Biochemist: The target is a bacterial antitoxin SocA-like Panacea domain-containing protein, possibly just one domain of it, and the binder is a 92-residue minibinder.

Target sequence: MAYLTANQLADYLLCEARYRGEALTHLKLQKLCYYAQAWWLALHGEPLIEEDFQAWVHGPVLTSQFGRFRDYRWQPIVHQVPRPEVPEGVRTHLDEVMDVFGVESAVALERMTHEEAPWLEARGELPPHEASRNVIRKETMQSFYASLN

Starting design: MLTKKEKKKKAKKLFKKAEKLLKKLLKEKSKKKKIKLIKKIFEVLYEIIEVIAAEFEEQWPPPADLNNIEEAIEAIEYNLKILMEYFKSKFN

The two are predicted to dock like this:
């Protein structure tokens, strides 16, 4: 059983970024959601959200959040959403994700995911330009990021 | 609507347009004018995606903060490279 929906995760990160002075772009939101899930798996051995990430050209993506924010294209997501209520341990985790990963640019975060086993494994032999909907395995996320801890 | 041959021709024009704008961007000194050029180039990149990668449009979300000049230039150069590789693989 997951602790959050993908919508709650995205909404929390959008609100926390805005509190810190940033309206996230879609790409950055996706990468922050990814690292929130990845490190929750590494630290707690269970998923934060139930939805899987897919290994897209520009890194890991939640298709549910792509559907919500695709019309922003290159622009910051300026739509304001209410901050979701989340359990205390989840709140602490998400604030730490913002502390560690929120300071990186979207481009830097994309580059990081391109060099890491979970995305690379899901891409397999695909060249960088080739589209895929291949699922990034939670097991690979858990083991890879645990190895970095 | 467009045939493969028509897509190829349109894409070649759009790539040339993006490359011209990038050359202009790299020579530009004014921050305000650089931001205008960056926005133009991203719109051209989106047109290329619509022409040559419509079935995979969802795989090409925009990657950059348009107000961070260095980052935007890196993103433009990377996306042009990746889109050109895709174009060559699909359209010869």
């Amino acid at each position: 059983m997951a602790y959050l929906t993908a919508n709650q995760l995205a909404d929390y990160l959008l609100c926390e970024a805005r509190y810190r002075g940033e309206a996230l772009t879609h790409l950055k939101l996706q990468k922050l959601c990814y690292y929130a899930q990845a490190w929750w798996l590494a630290l707690h051995g269970e998923p934060l959200i139930e939805e899987d990430f897919q290994a897209w050209v520009h890194g890991p993506v939640l298709t549910s959040q792509f559907g919500r924010f695709r019309d922003y294209r290159w622009q910051p997501i300026v739509h304001q959403v209410p901050r979701p209520e989340v359990p205390e341990g989840v709140r602490t985790h998400l604030d730490e994700v913002m502390d560690v990963f929120g300071v990186e640019s979207a481009v830097a975060l994309e580059r990081m995911t391109h060099e890491e086993a979970p995305w690379l494994e899901a891409r397999g032999e695909l060249p960088p330009h080739e589209a895929s909907r291949n699922v990034i395995r939670k097991e690979t996320m858990q083991s890879f990021y645990a190895s970095l801890n | 609507m467009l045939t493969k041959k028509e897509k190829k021709k349109k894409a070649k024009k759009l790539f040339k347009k993006a490359e011209k704008l990038l050359k202009k961007l790299l020579k530009e000194k004014s921050k305000k004018k650089k931001i205008k050029l960056i926005k133009k180039i991203f719109e051209v990149l989106y047109e290329i995606i619509e022409v040559i990668a419509a079935e995979f449009e969802e795989q090409w979300p925009p990657p950059a903060d348009l107000n961070n000049i260095e980052e935007a230039i890196e993103a433009i150069e990377y996306n042009l490279k990746i889109l050109m590789e895709y174009f060559k693989s699909k359209f010869n």

How does the design sit on the target?

Structural biologist: It uses two helices and the loop between them. Helix 2 lies against the target's Arg73 and Trp74, the loop reaches across to the target's Trp56 and Ala131, and helix 3 runs past the target's Arg111, His58 and His129. All structures and binding changes here are computed rather than measured, reflecting how a structure prediction model rates each variant's interface.

Biochemist: Should I prioritize a binder with phenylalanine 42 to valine and isoleucine 82 to glutamine?

Structural biologist: No, predicted binding falls. Val42 still rests on the target's Trp74, but Gln82 only grazes the target's His129, where isoleucine packs. The binder's Glu43 also loses its salt bridge to the target's Arg73. Poorer nonpolar packing may be responsible, though the replacements aren't separated. The starting design remains the running best.

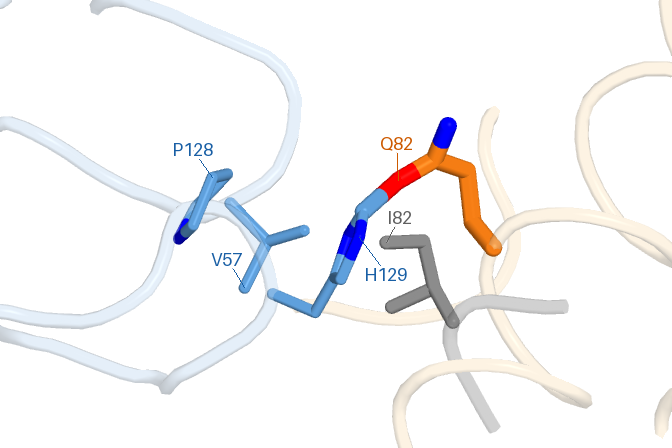
Isoleucine 82 to glutamine, with the old side chain gray, the new one orange, and the target's Val57, Pro128 and His129 blue. These views use one predicted model apiece and draw its polar contacts as dashes; some don't hold up in repeat predictions, and the text doesn't count them.

Biochemist: Suppose proline 62 to tryptophan and leucine 66 to valine are introduced. What happens to binding?

Structural biologist: Little change is predicted. In the loop, Pro62 hardly reaches the target, whereas Trp62 lies against the target's His26, Leu27, Gln30 and Phe66. Val66 keeps leucine's contact with the target's Trp74. The extra contact brings no net benefit, and neither replacement is kept.

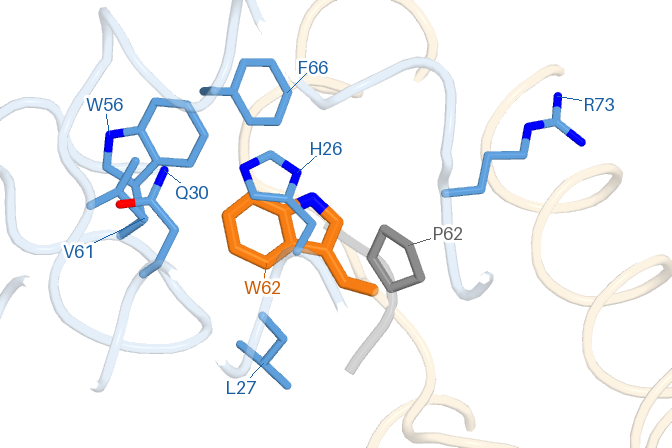
Proline 62 to tryptophan, near the target's His26, Leu27, Gln30 and Phe66.

Biochemist: Tryptophan 60 to tyrosine with proline 61 to leucine would impair recognition of the target. True?

Structural biologist: Not true; recognition is predicted to improve. Like tryptophan, the loop's Tyr60 sits on the target's Val57, but it also meets Ala131 and hydrogen-bonds to the target backbone at His129 and Ala131. Leu61, like proline, makes only glancing contact. A better-fitting ring or a less constrained loop could explain the gain. Both replacements enter the running best.

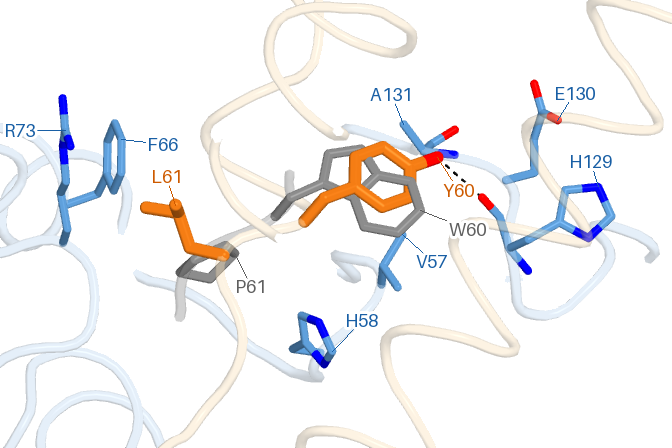
Tryptophan 60 to tyrosine and proline 61 to leucine, with the target's Val57, His58, Phe66, His129 and Ala131.

Biochemist: Does leucine 61 to alanine reduce the binder's affinity?

Structural biologist: No, modelled affinity stays about level. Leu61 only brushes the target's Leu27, His58, Phe66 and Arg73, and alanine still brushes the first two. Leucine's bulk therefore seems to contribute little, though it stays in the running best.

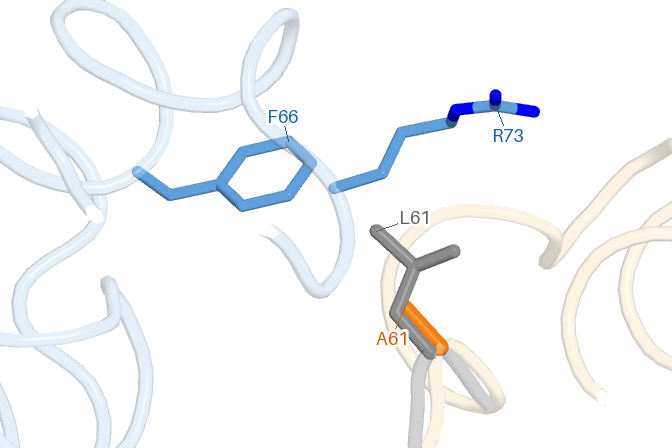
Leucine 61 to alanine, beside the target's Phe66 and Arg73.

Biochemist: What happens to binding if we go with phenylalanine 42 to methionine?

Structural biologist: It's predicted to be roughly unchanged. Either side chain reaches from helix 2 to the target's Trp74, suggesting that a flexible nonpolar group can stand in for the aromatic ring. Phe42 stays.

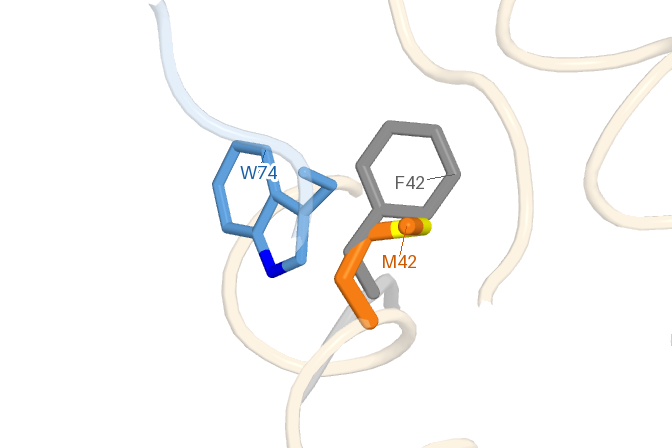
Phenylalanine 42 to methionine, beside the target's Trp74.

Biochemist: How would you classify tyrosine 46 to glutamine with alanine 64 to glutamine: enhancing, neutral or detrimental?

Structural biologist: Neutral for computed affinity. On helix 2, Gln46 gives up tyrosine's packing and hydrogen bond with the target's Arg73. In the loop, Gln64 settles against the target's Trp74, which alanine scarcely reaches. These changes may cancel, or both may be minor. Neither is carried forward.

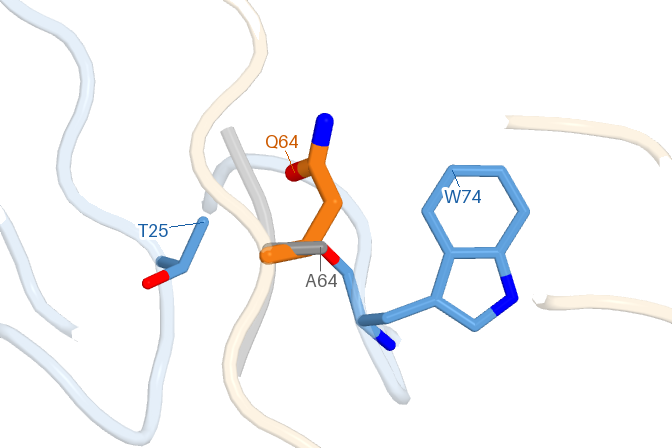
Alanine 64 to glutamine, with the target's Thr25 and Trp74.

Biochemist: Should the mutant with glutamine 59 to glycine and serine 89 to asparagine be high on my list?

Structural biologist: No, predicted binding falls sharply. The loop's Gln59 lies against the target's Trp56 and Ala131 and hydrogen-bonds to the backbone of its Ser132. Glycine holds no stable contact, and the neighbouring Tyr60 loses its grip on the target's Val57 and Ala131. On helix 3, Asn89 gains a hydrogen bond to the target's H129 side chain. I suspect glycine removes an anchor and loosens the loop, but this pair can't establish that. Both are dropped.

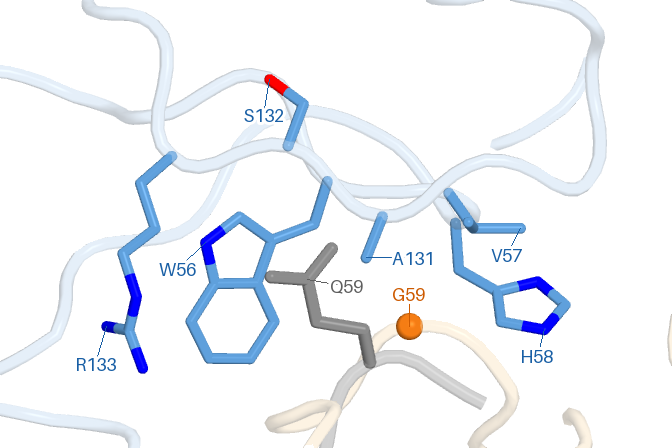
Glutamine 59 to glycine, with the target's Trp56, Val57, Ala131 and Ser132.

Biochemist: Suppose we change tyrosine 60 to phenylalanine. How would binding respond?

Structural biologist: Hardly at all, by the prediction. Phe60 keeps the contact with the target's Val57 but loses the packing on its Ala131 and both hydrogen bonds to its backbone. Those bonds thus look dispensable, and are unlikely to explain the earlier gain by themselves. The running best keeps Tyr60.

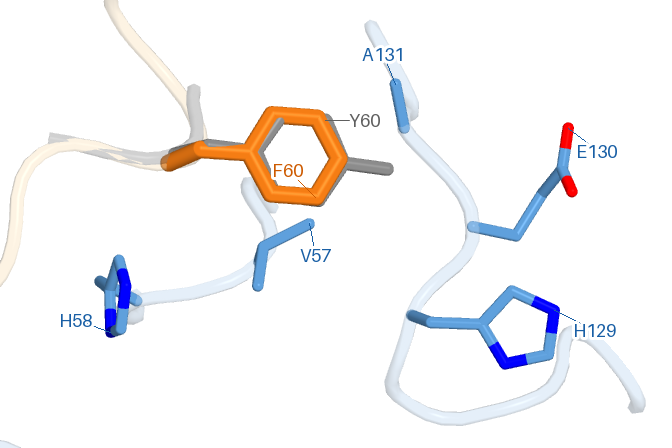
Tyrosine 60 to phenylalanine, with the target's Val57, His129 and Ala131.

Biochemist: True or false: isoleucine 82 to alanine would impair recognition?

Structural biologist: True, and the predicted loss is large. Ile82 on helix 3 presses against the rings of the target's Pro128 and His129. With alanine, the binder can't be placed reliably, so there are no new contacts to interpret. As a lone replacement, it shows that this position matters, probably because a methyl group can't fill the space. Ile82 stays.

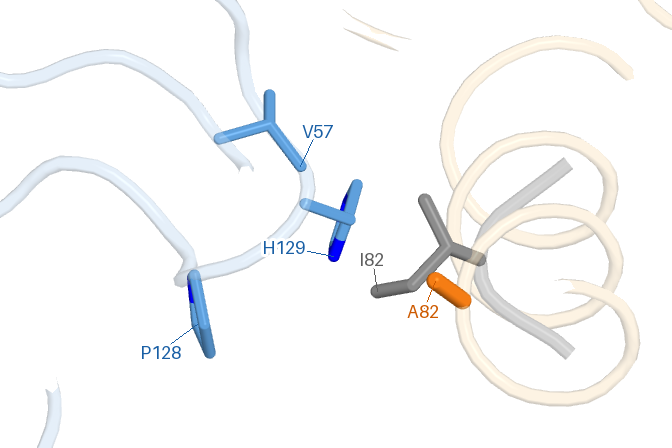
Isoleucine 82 to alanine, with the target's Val57, Pro128 and His129.

Biochemist: Does glutamine 59 to isoleucine, together with alanine 64 to tyrosine, reduce affinity?

Structural biologist: Yes, predicted affinity drops steeply, and the binder's placement is again uncertain. Isoleucine branches close to the backbone and lacks glutamine's amide, so it may fit poorly by the target's Trp56 and Ser132. Tyr64 could also crowd the target's Thr25 and Trp74. Suspicion falls on losing Gln59 again, though it still isn't isolated. Neither loop replacement is kept.

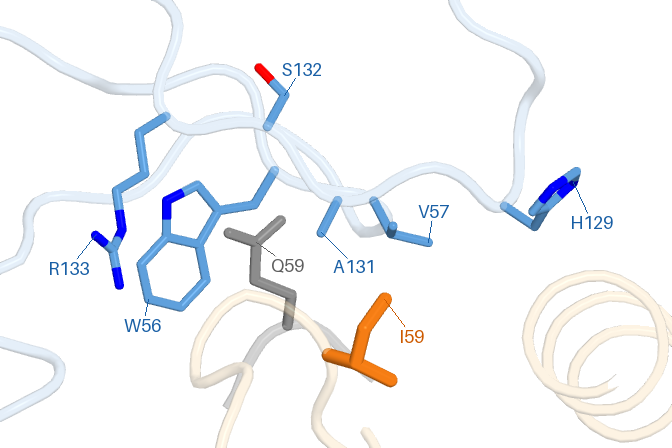
Glutamine 59 to isoleucine, with the target's Trp56, Ala131 and Ser132.

Biochemist: What happens if we go with proline 63 to histidine and asparagine 79 to valine?

Structural biologist: Nothing much; computed binding is about the same. The loop's Pro63 contacts the target's Leu27, His58, Ala106 and Glu110. Histidine keeps only Leu27 of these, but adds a hydrogen bond to the target backbone at Arg73. On helix 3, Val79 loses asparagine's hydrogen bond to the target's His58. Gains may offset losses, and the running best is unchanged.

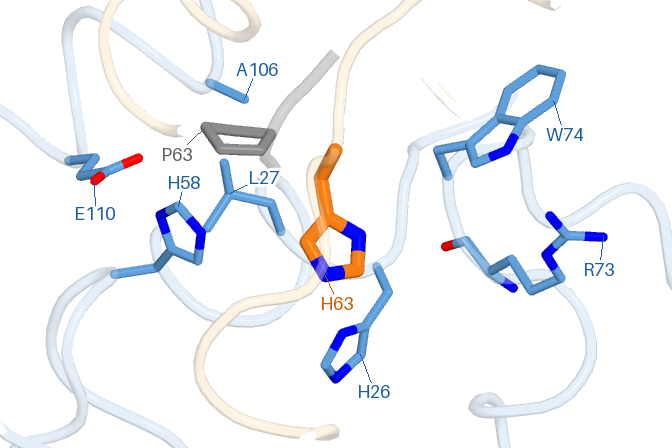
Proline 63 to histidine, with the target's Leu27, His58, Arg73, Ala106 and Glu110.

Biochemist: Is glutamate 85 to threonine enhancing, neutral or detrimental for affinity?

Structural biologist: Neutral, as modelled. Both side chains lean from helix 3 onto the target's His129, so that contact apparently needs neither glutamate's length nor its charge. Glu85 is retained.

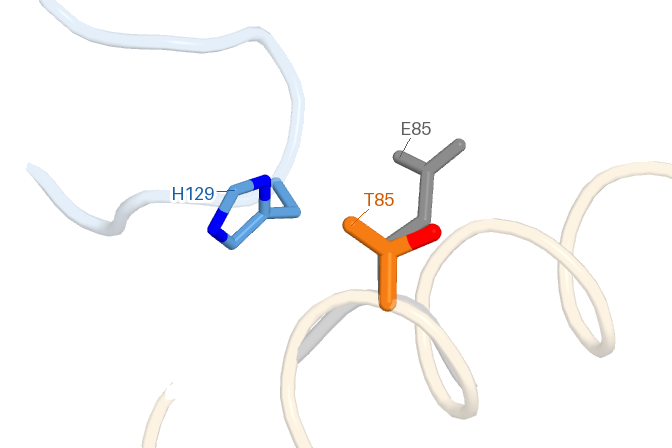
Glutamate 85 to threonine, beside the target's His129.

Biochemist: Should I prioritize glutamate 74 to tyrosine when choosing binders to make?

Structural biologist: There's no particular reason to; expected binding barely moves. The binder's Glu74, on helix 3, touches the target's Val107 and forms a salt bridge with its Arg111. Tyrosine lies against both, so ring packing may compensate for the lost charge pair. Glu74 stays.

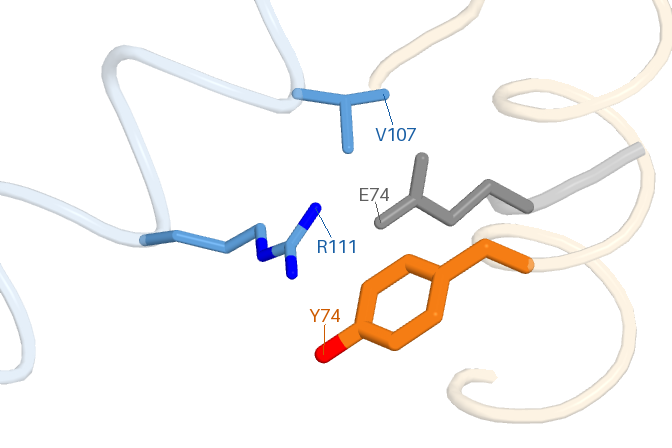
Glutamate 74 to tyrosine, with the target's Val107 and Arg111.

Biochemist: Suppose the loop takes leucine 61 to methionine and proline 62 to leucine. What would binding do?

Structural biologist: It's predicted to change very little. Glancing contacts become closer ones, with Met61 on the target's His26, Leu27 and Phe66, and Leu62 on its Trp74. Meanwhile, the binder's Tyr60 loses hold of the target's Ala131. Added nonpolar contact here again brings no net gain, and neither replacement is adopted.

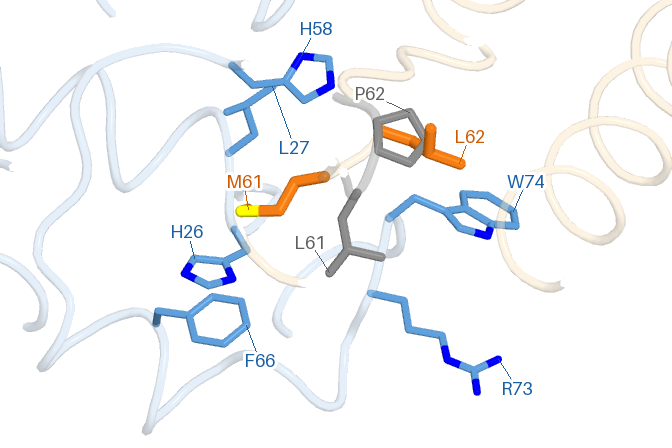
Leucine 61 to methionine and proline 62 to leucine, with the target's His26, Leu27, Phe66 and Trp74.

Biochemist: Proline 63 to aspartate would impair recognition. Is that true?

Structural biologist: No, predicted recognition improves greatly. Asp63 hydrogen-bonds to the target's Thr25 and to the backbone of its His26 and Leu27, while nestling against its Trp74. His26 and Leu27 begin a target helix, where exposed backbone NH groups welcome a negative carboxylate. Aspartate probably caps that helix, which proline cannot do and histidine is poorly suited to. Elsewhere, the binder's Leu61 now packs against the target's Phe66, and its Glu43 pairs with the target's Arg73. This mutant becomes the running best.

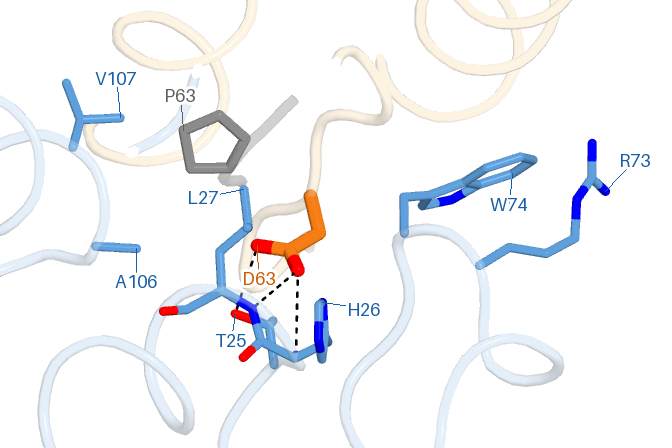
Proline 63 to aspartate, with the target's Thr25, His26, Leu27 and Trp74.

Biochemist: Does lysine 39 to glutamate with phenylalanine 56 to aspartate reduce affinity?

Structural biologist: No, it raises the predicted affinity. Position 39 on helix 2 only skims the target's Trp74 either way. In the loop, Asp56 keeps phenylalanine's contact with the target's Ala131 but loses that with Arg133, while the binder's Gln59 gains a hydrogen bond to the target backbone at Val57. These contacts don't clearly explain the gain. Added negative charge might suit the target's Arg73 and Arg133, though neither new residue forms a salt bridge. Both replacements join the running best.

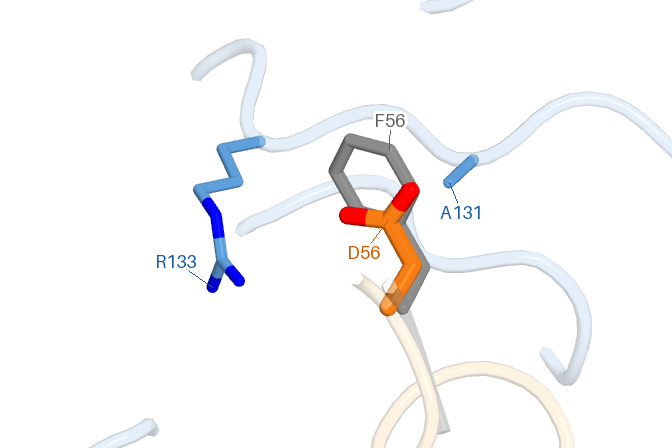
Phenylalanine 56 to aspartate, with the target's Ala131 and Arg133.

Biochemist: Which design comes out best overall?

Structural biologist: The one combining lysine 39 to glutamate, phenylalanine 56 to aspartate, tryptophan 60 to tyrosine, proline 61 to leucine and proline 63 to aspartate. Its predicted binding is far better than the starting design's, and its interface is modelled with confidence.

Final design: MLTKKEKKKKAKKLFKKAEKLLKKLLKEKSKKKKIKLIEKIFEVLYEIIEVIAAEDEEQYLPDADLNNIEEAIEAIEYNLKILMEYFKSKFN

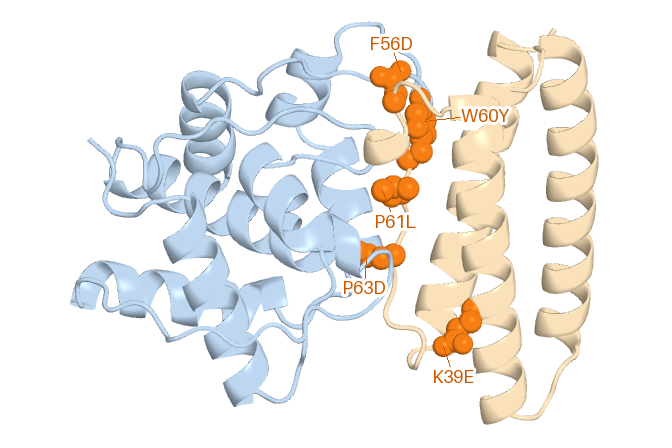
The whole final complex, with the target pale blue, the binder pale orange, and side chains that differ from the start as orange spheres.

Biochemist: So what does this target want from a binder?

Structural biologist: The predictions most clearly favor aspartate at binder position 63, meeting the start of the target helix at His26 and Leu27, and a substantial nonpolar side chain such as isoleucine at 82, against the target's Pro128 and His129. Single replacements support both. Paired replacements suggest keeping Gln59 by the target's Trp56 and Ser132, combining Tyr60 with a non-proline residue at 61, and placing acidic residues at 39 and 56. Phenylalanine does about as well as tyrosine at 60.

Binder positions 42, 74 and 85 tolerate alternatives that preserve contact, while extra bulk at 61 and 62 brings no evident reward. The predictions argue against shrinking Ile82 to alanine and, less conclusively, against making it polar or giving up Gln59.